User: The target is the bacterial crossover junction endodeoxyribonuclease RuvC.

Target sequence: MRVLGIDPGSNCTGYGIVESGRNTLKSIHWGSIKSKSRTPFPDRLKTIYDDLTRVIGEYKPEIVAIEDLFFAVNAQSTIKLGQTRGVALLAAVNASLTVAEYTPLEVKLSIVGYGRADKNQVRDMVTTLLRLKEKPEPLDASDALAVAICHLHNHGTSNRLKEALSSRR

Starting nanobody sequence: ELQLVESGGGLVQAGGSLTVSCAASGFPVSGNIMGWSRQAPGKERELVAAILISGTTLYADTVKGRFTISRDNAKNTLYLQMNSLKPEDTAMYYCAKIDSDWPSLNYYWGQGTQVTVSG

Predicted structure:
Amino acid sequence: MRVLGIDPGSNCTGYGIVESGRNTLKSIHWGSIKSKSRTPFPDRLKTIYDDLTRVIGEYKPEIVAIEDLFFAVNAQSTIKLGQTRGVALLAAVNASLTVAEYTPLEVKLSIVGYGRADKNQVRDMVTTLLRLKEKPEPLDASDALAVAICHLHNHGTSNRLKEALSSRR
Amino acid sequence: ELQLVESGGGLVQAGGSLTVSCAASGFPVSGNIMGWSRQAPGKERELVAAILISGTTLYADTVKGRFTISRDNAKNTLYLQMNSLKPEDTAMYYCAKIDSDWPSLNYYWGQGTQVTVSG
């Protein structure tokens, strides 16, 4: 299964593509979407949409995993983050991809096993889990890879639980 | 120290209802995958219900529609409500903490509580 993880951000949107084999996780690609300084916000949204559409077309993920809106520091930041997230969702839906949503807590618990992990601890674990030679940069790309891994862990766990709950064979 | 203590088992007539409980300590039930397994005499232990961190519930076909898994995060307690009980449901019921250690599942069980369905 190939998953595109997205970490929406008003200044920098991270993305990462992870593929699961039978017993393996490997990164396919990661990066970030940044706009030039002073770019008007509507144009930043267009850049996010266009770049995510290009990434989806090039790497052909089967599903998008995106971090849920948990909360922001203030209401204005929350609105802009929601608009950025909405554009990312639109890119996925226009490409006919299913979307899975995960809270920051779910992602952290899946990656490092506890909810108070900082971004560097998450990046270190992402580097380990994907057997990367170098830590992902920027942290937004690492966070996006973490969301993709979280999905693959939950999907694999759900499937194994369903198998264990099967009354048959 | 991690502990799972099951209670609420007993004798019940076929068609009756029973709720078993699991008091957890040393970890939050809300942050973990939890489940209920059962073992009838001479049979293998089988998972019958699970609740994911998200709150999503999963059931074995043999109990679907009759059993309900739930949790109370404030009490750090897991529940299994069992309705329309059948003699085939007679077993030792175990609370489980389920660790997903990709690609494997690892189980930690309590001591169990006996449920006996007569009829």
């Amino acid at each position: 299964m190939r998953v595109l993880g997205i970490d929406p951000g008003s200044n920098c949107t991270g993305y990462g593509i992870v593929e699961s084999g039978r017993n393996t996780l490997k990164s396919i690609h990661w990066g970030s979407i940044k706009s030039k300084s002073r770019t008007p916000f509507p144009d930043r949204l267009k850049t996010i949409y266009d770049d995510l559409t290009r990434v989806i077309g090039e790497y052909k993920p089967e599903i998008v995993a995106i971090e849920d809106l948990f909360f922001a520091v203030n209401a204005q930041s929350t609105i802009k983050l929601g608009q950025t997230r909405g554009v990312a969702l639109l890119a996925a839906v226009n490409a006919s991809l299913t979307v899975a949503e995960y809270t920051p807590l779910e992602v952290k618990l899946s990656i490092v096993g506890y909810g108070r992990a900082d971004k560097n601890q998450v990046r270190d674990m992402v580097t380990t889990l994907l057997r990367l030679k170098e830590k992902p940069e920027p942290l937004d790309a690492s966070d996006a890879l973490a969301v993709a891994i979280c999905h693959l862990h939950n999907h694999g766990t759900s499937n194994r639980l369903k198998e264990a709950l099967s009354s048959r064979r | 120290e991690l502990q799972l203590v099951e209670s609420g088992g007993g004798l019940v007539q076929a068609g009756g209802s029973l709720t078993v409980s699991c008091a957890a300590s040393g970890f939050p039930v809300s942050g973990n995958i939890m489940g209920w397994s059962r073992q009838a005499p001479g049979k293998e232990r089988e998972l019958v219900a699970a609740i994911l961190i998200s709150g999503t519930t999963l059931y074995a076909d043999t109990v679907k529609g009759r059993f309900t898994i739930s949790r109370d995060n404030a009490k750090n307690t897991l529940y299994l409500q069992m309705n329309s009980l059948k003699p085939e449901d007679t077993a030792m019921y175990y609370c489980a903490k389920i660790d997903s250690d990709w690609p494997s599942l690892n189980y930690y069980w309590g001591q169990g509580t006996q449920v006996t369905v007569s009829g």

Expert: Every structure and every effect on binding described here is a computational prediction, not a measurement.

User: How does p.Ile53Trp in the binder change affinity for the target?

Expert: It probably leaves it unchanged, by prediction, so the starting design remains the current lead. Ile53, in CDR2, only grazes target Leu109. With the much larger tryptophan, the binder cannot be placed reliably on the target, so what the ring touches is unknown.

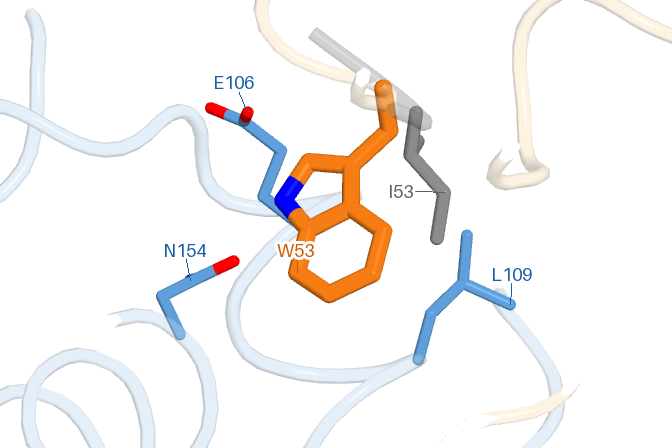
Binder mutation p.Ile53Trp, with the old side chain in gray, the new one in orange, and target Glu106, Leu109 and Asn154 in blue. Throughout, dashed lines are the polar contacts of just the one model drawn; the description keeps to bonds found in a majority of the models.

User: Should the p.Ile33Leu mutant be considered a downgrade from the current lead?

Expert: Yes, a predicted downgrade. Ile33, in CDR1, lightly touches target Thr157 and Leu161. Leucine is the same size but branches farther from the backbone, which may fit this spot less well. The mutant has no dependable modelled complex to confirm that.

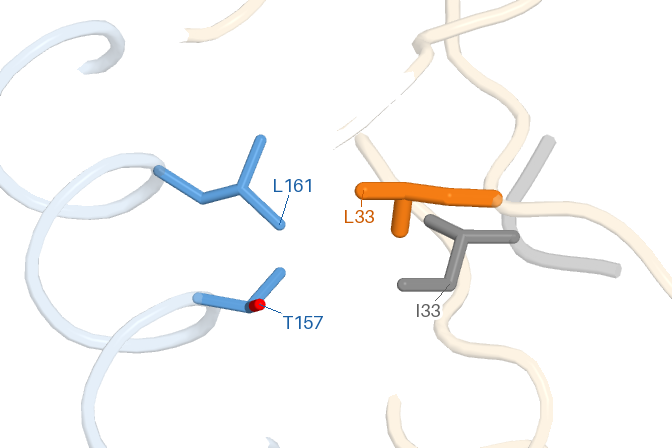
Binder mutation p.Ile33Leu with target Thr157 and Leu161.

User: Would you keep the p.Leu58Ile mutant or drop it?

Expert: Drop it; predicted binding suffers. Leu58, in CDR2, rests against Leu161, Lys162 and Leu165 on a target helix. The mutant's placement is uncertain, but since both side chains are hydrophobic, the likely inference is that leucine's shape matters here.

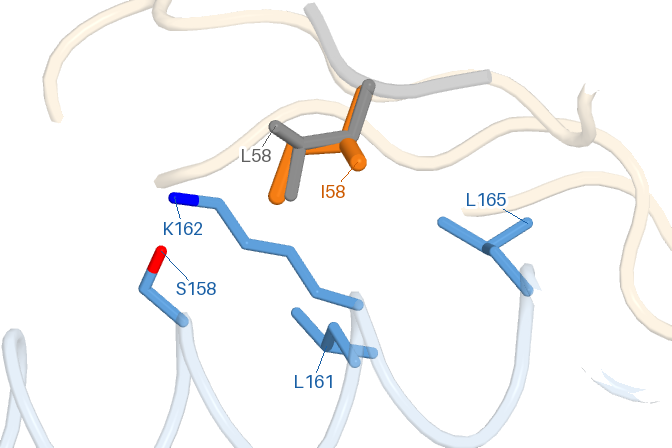
Binder mutation p.Leu58Ile with target Ser158, Leu161, Lys162 and Leu165.

User: Would the binder bind better or worse after p.Gly31Glu?

Expert: Far better, according to the prediction, and this mutant becomes the current lead. Gly31, in CDR1, has no side chain and makes no consistent contact. Glutamate lies against target Leu109, presumably using the nonpolar carbons beneath its charged tip. Meanwhile, binder Trp102 trades contact with target Ser20 for Asn23. The gain may come from covering Leu109, from making the loop less flexible, or both.

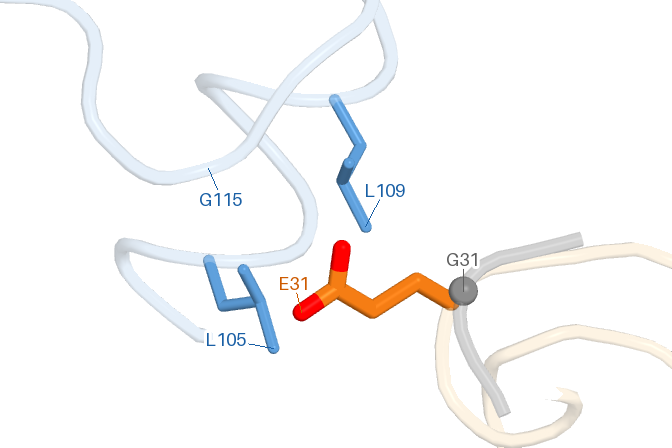
Binder mutation p.Gly31Glu with target Leu105, Leu109 and Gly115.

User: True or false: with p.Pro103Glu added, the binder no longer binds as well as the current lead.

Expert: False; it is predicted to bind better, making p.Gly31Glu/p.Pro103Glu the current lead. Pro103, in CDR3, has a backbone hydrogen bond to target Arg160, whereas glutamate only brushes Arg160 and Asn23.

The new contacts appear elsewhere. Binder Ser100 and Asp101 gain backbone hydrogen bonds to target His153 and Arg160, respectively, and binder Leu52 settles against target Leu161, although binder Trp102 leaves target Asn23. Removing proline's rigid ring may let the loop sit more favorably.

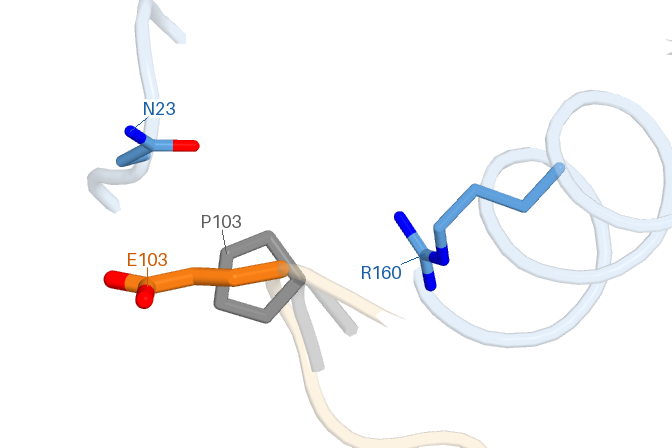
Binder mutation p.Pro103Glu with target Asn23 and Arg160.

User: Might the p.Tyr59His mutant be expected to bind more poorly?

Expert: No; predicted binding is similar, and the current lead stands. At this CDR2 position, either ring merely skims target Leu165. Binder Leu52 loses its contact with target Leu161, apparently at little cost.

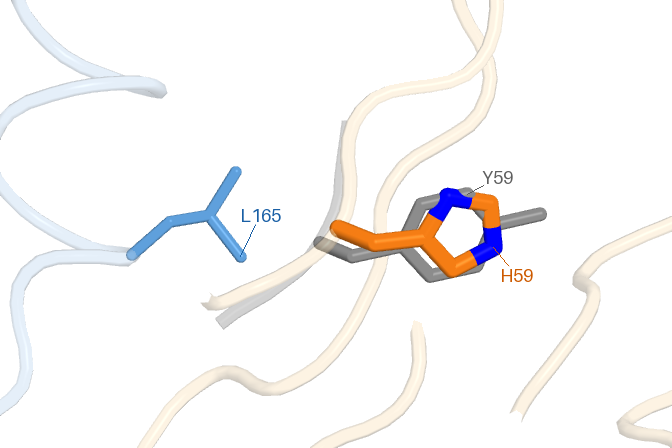
Binder mutation p.Tyr59His with target Leu165.

User: How does p.Ile33Val change affinity for the target?

Expert: Computed affinity stays about level, so Ile33 is retained. Valine makes the same glancing contacts with target Thr157 and Leu161, while binder Ala50 now meets target Leu161 and binder Glu103 meets target Asn23. Valine shares isoleucine's branch next to the backbone, which may explain why it is tolerated where leucine, on the starting design, is not.

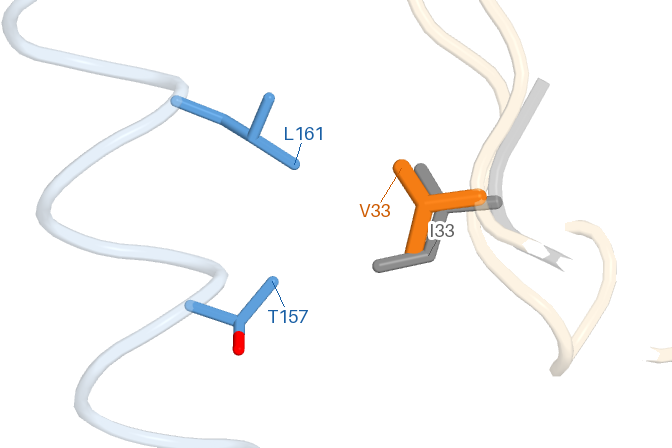
Binder mutation p.Ile33Val with target Thr157 and Leu161.

User: Does the p.Ile98Phe mutant count as a downgrade from the current lead?

Expert: Yes, a large predicted downgrade. Both side chains at this CDR3 position press against target Leu161, and binder Ile33 now does too. However, binder Leu52 loses that contact, and binder Ser100 loses its hydrogen bonds to target His153 and Arg160. The bulky ring plausibly acts as a wedge, keeping its own contact while displacing its neighbors.

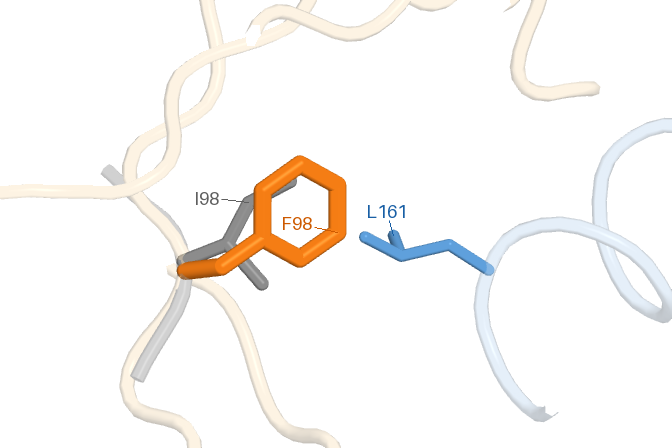
Binder mutation p.Ile98Phe with target Leu161.

User: Would you keep p.Ser104Tyr or drop it?

Expert: Either way; modelled binding doesn't shift, and the current lead keeps serine. This CDR3 residue hardly reaches target Arg160, and tyrosine adds bulk without improving the contact.

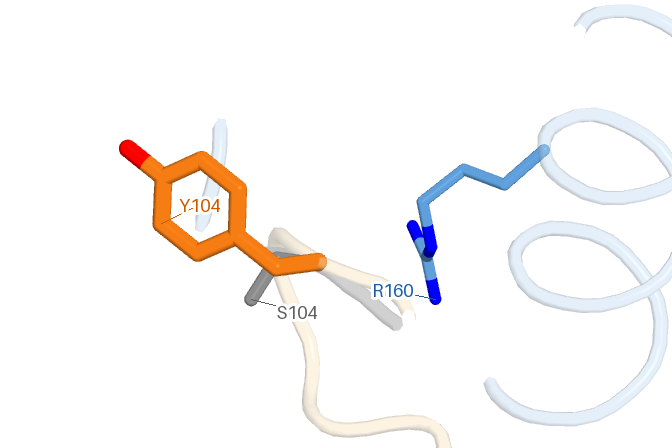
Binder mutation p.Ser104Tyr with target Arg160.

User: Would binding be better or worse after p.Ser54Lys?

Expert: Neither; it is expected to be similar, so Ser54 stays. This CDR2 serine only grazes target Glu106. Lysine forms a salt bridge with that glutamate, lies against it and target Tyr102, and hydrogen bonds to the backbone of target Glu101. The added contacts bring no clear benefit, perhaps because immobilizing a flexible lysine and stripping water from the charges offsets them.

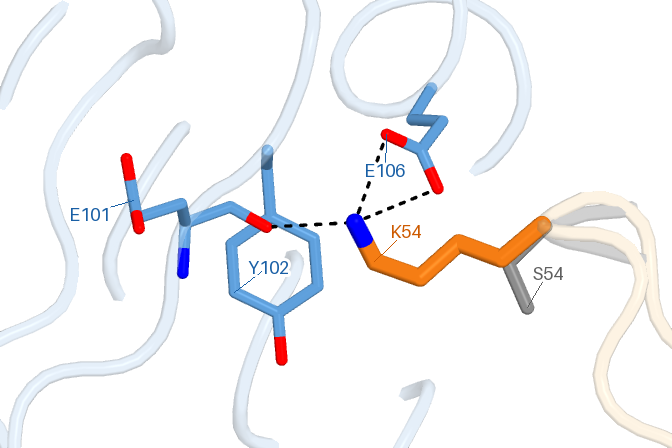
Binder mutation p.Ser54Lys with target Glu101, Tyr102 and Glu106.

User: True or false: with p.Ile53Val, the binder no longer binds as well as the current lead.

Expert: False; it is predicted to bind about as well, and the current lead is unchanged. In that design, binder Ile53 sits against target Leu109. Valine is one carbon smaller but preserves this hydrophobic contact, suggesting that the extra carbon contributes little.

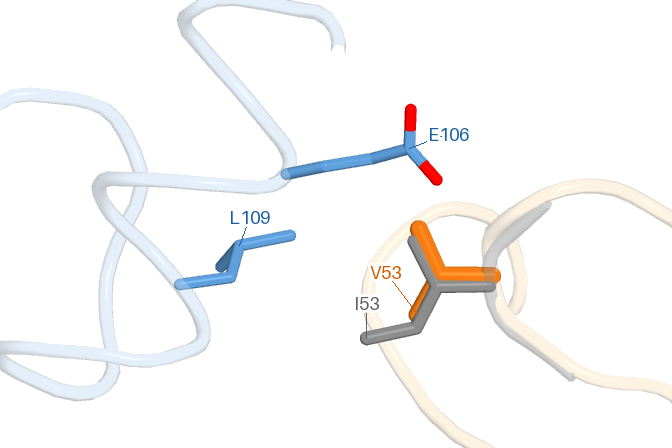
Binder mutation p.Ile53Val with target Glu106 and Leu109.

User: Might p.Ser104Thr be expected to weaken binding?

Expert: No; computed binding is similar, so the mutation is not carried forward. Threonine adds a methyl group but remains on the fringe of target Arg160. With serine, threonine and tyrosine faring alike, this side chain seems to do little at the interface.

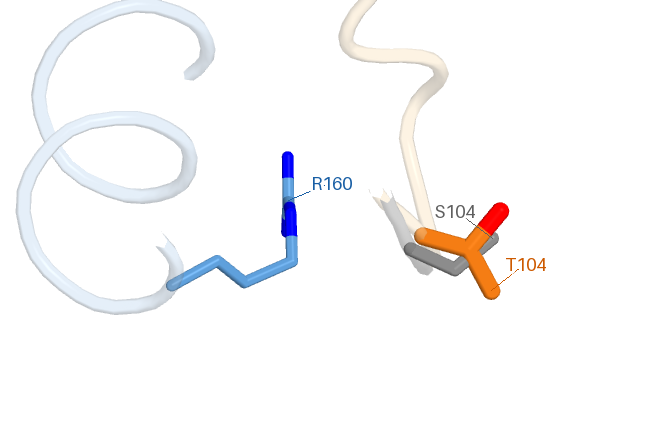
Binder mutation p.Ser104Thr with target Arg160.

User: What does p.Ser100Asn do to affinity?

Expert: Probably little, going by the prediction, and serine stays. Ser100, in CDR3, hydrogen bonds to target Thr157 and Arg160 and has a backbone hydrogen bond to target His153. Asparagine keeps the Thr157 and His153 bonds and rests against both residues, but gives up the bond to Arg160.

The backbone bond to target Arg160 also passes from binder Asp101 to Glu103, and binder Ala50 gains contact with target Leu161. The gains and losses appear to balance.

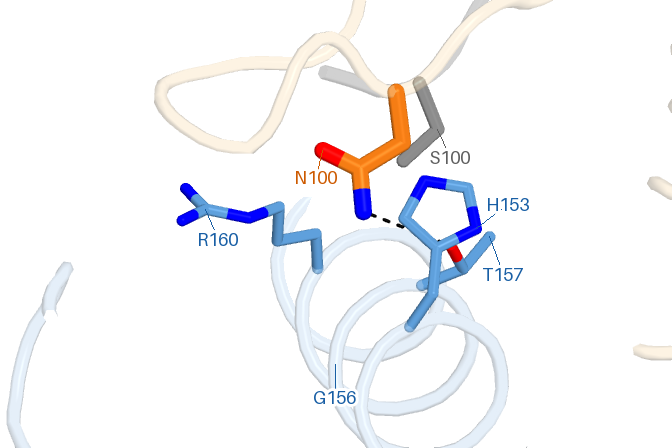
Binder mutation p.Ser100Asn with target His153, Gly156, Thr157 and Arg160.

User: Should p.Glu31Phe be considered a downgrade from the current lead?

Expert: No, the prediction is essentially a lateral move, so Glu31 remains. Phenylalanine keeps the contact with target Leu109 and extends to target Leu105. An uncharged ring doing as well suggests that glutamate's charge is not essential, and also that more hydrophobic surface buys little here.

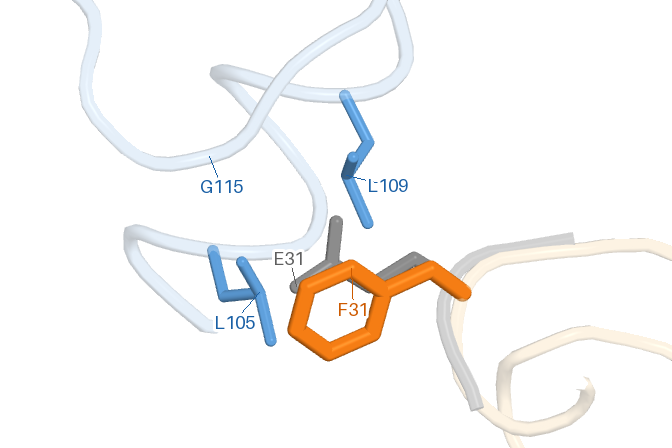
Binder mutation p.Glu31Phe with target Leu105, Leu109 and Gly115.

User: Would you keep the p.Tyr107Val mutant or drop it?

Expert: Drop it; predicted binding suffers badly. Tyr107, in CDR3, has only a faint contact with target Ala164, and the mutant yields no trustworthy bound arrangement. That contact does not explain so large a loss. The tyrosine may instead support the shape of CDR3 in a way that the small, branched valine cannot.

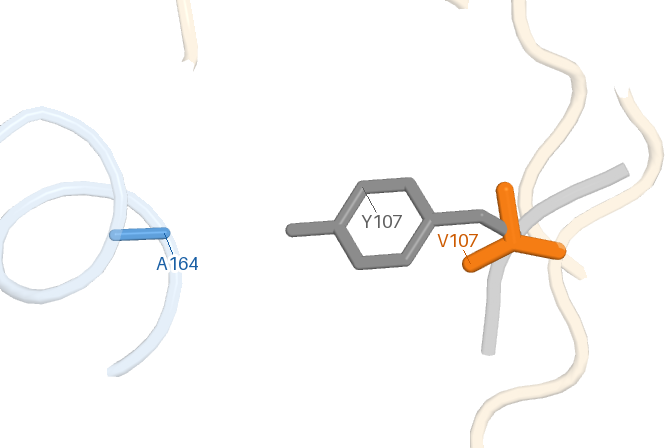
Binder mutation p.Tyr107Val, overlaid on the earlier design's pose, with target Ala164.

User: Would the binder bind better or worse after p.Tyr59Phe?

Expert: Neither; similar binding is expected, and the current lead holds. Phenylalanine lacks tyrosine's hydroxyl and touches target Leu165 just as lightly. Together with the histidine mutant, this suggests that the kind of ring matters little at binder position 59.

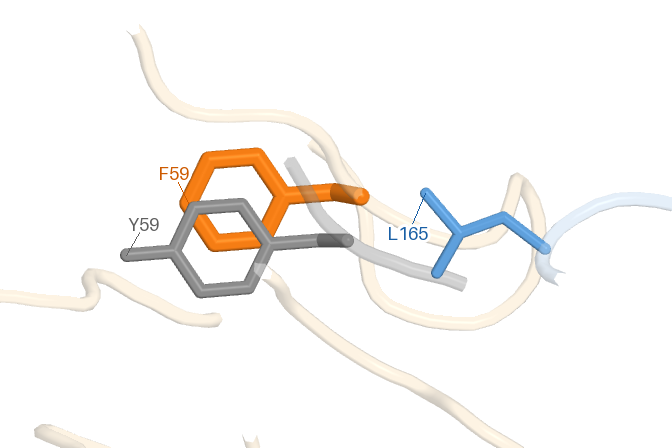
Binder mutation p.Tyr59Phe with target Leu165.

User: True or false: p.Glu31Asn binds less well than the current lead.

Expert: False; modelled binding is about equal, and Glu31 is kept. The shorter, neutral asparagine still lies against target Leu109. Glutamate, phenylalanine and asparagine all make that contact and fare alike, so having a side chain here seems to matter more than its chemistry.

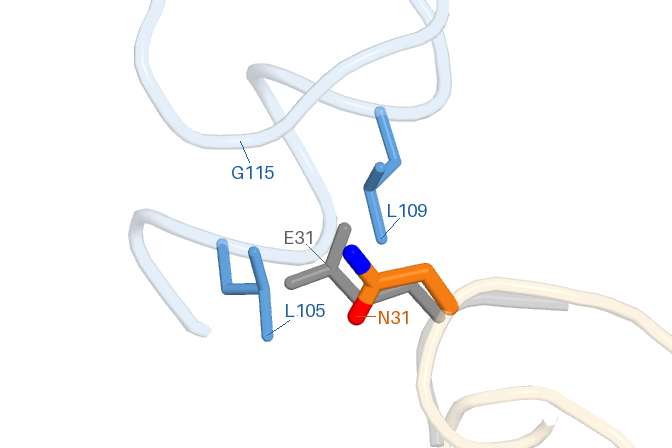
Binder mutation p.Glu31Asn with target Leu105, Leu109 and Gly115.

User: Which design comes out best overall?

Expert: The p.Gly31Glu/p.Pro103Glu mutant, with several of its variants about level. It is predicted to bind far better than the starting design, and confidence in its modelled interface is moderate.

Its sequence: ELQLVESGGGLVQAGGSLTVSCAASGFPVSENIMGWSRQAPGKERELVAAILISGTTLYADTVKGRFTISRDNAKNTLYLQMNSLKPEDTAMYYCAKIDSDWESLNYYWGQGTQVTVSG

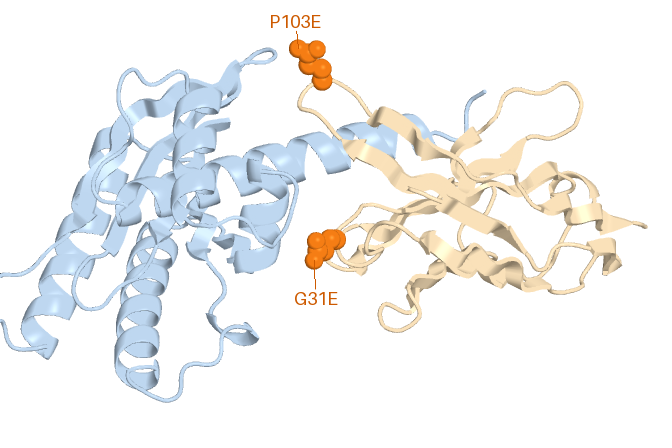
The whole complex, with the target in pale blue, the binder in pale orange, and the side chains introduced by p.Gly31Glu/p.Pro103Glu as orange spheres.

User: What does this target want from a binder?

Expert: The predictions favor well-fitted aliphatic side chains over the target's helical leucines. Binder Leu52, Leu58, Ile98 and Leu105 gather around target Leu161, while binder Leu58 and the framework residues Leu47 and Ala60 cover target Leu165. Target Leu109 is met by binder position 53, where isoleucine or valine serves, and position 31, where glutamate, asparagine or phenylalanine does.

They also favor a CDR3 that can hydrogen bond to target His153, Thr157 and Arg160. In the binder, that means a small polar residue such as serine or asparagine at 100, glutamate in preference to proline at 103, and backbone bonds from nearby residues. Binder Trp102 lays its large ring against target Leu25, Ile149, Leu152 and His153, though no mutant tests it.

The binder changes they disfavor are leucine at 33, isoleucine at 58 and, most strongly, phenylalanine at 98, valine at 107 and leaving glycine at 31. The substitutions tried at 54, 59 and 104 make little difference. Shape and loop geometry seem to count for more than added contacts: a new salt bridge can leave predicted binding unchanged, while replacing a residue that scarcely meets the target can weaken it sharply.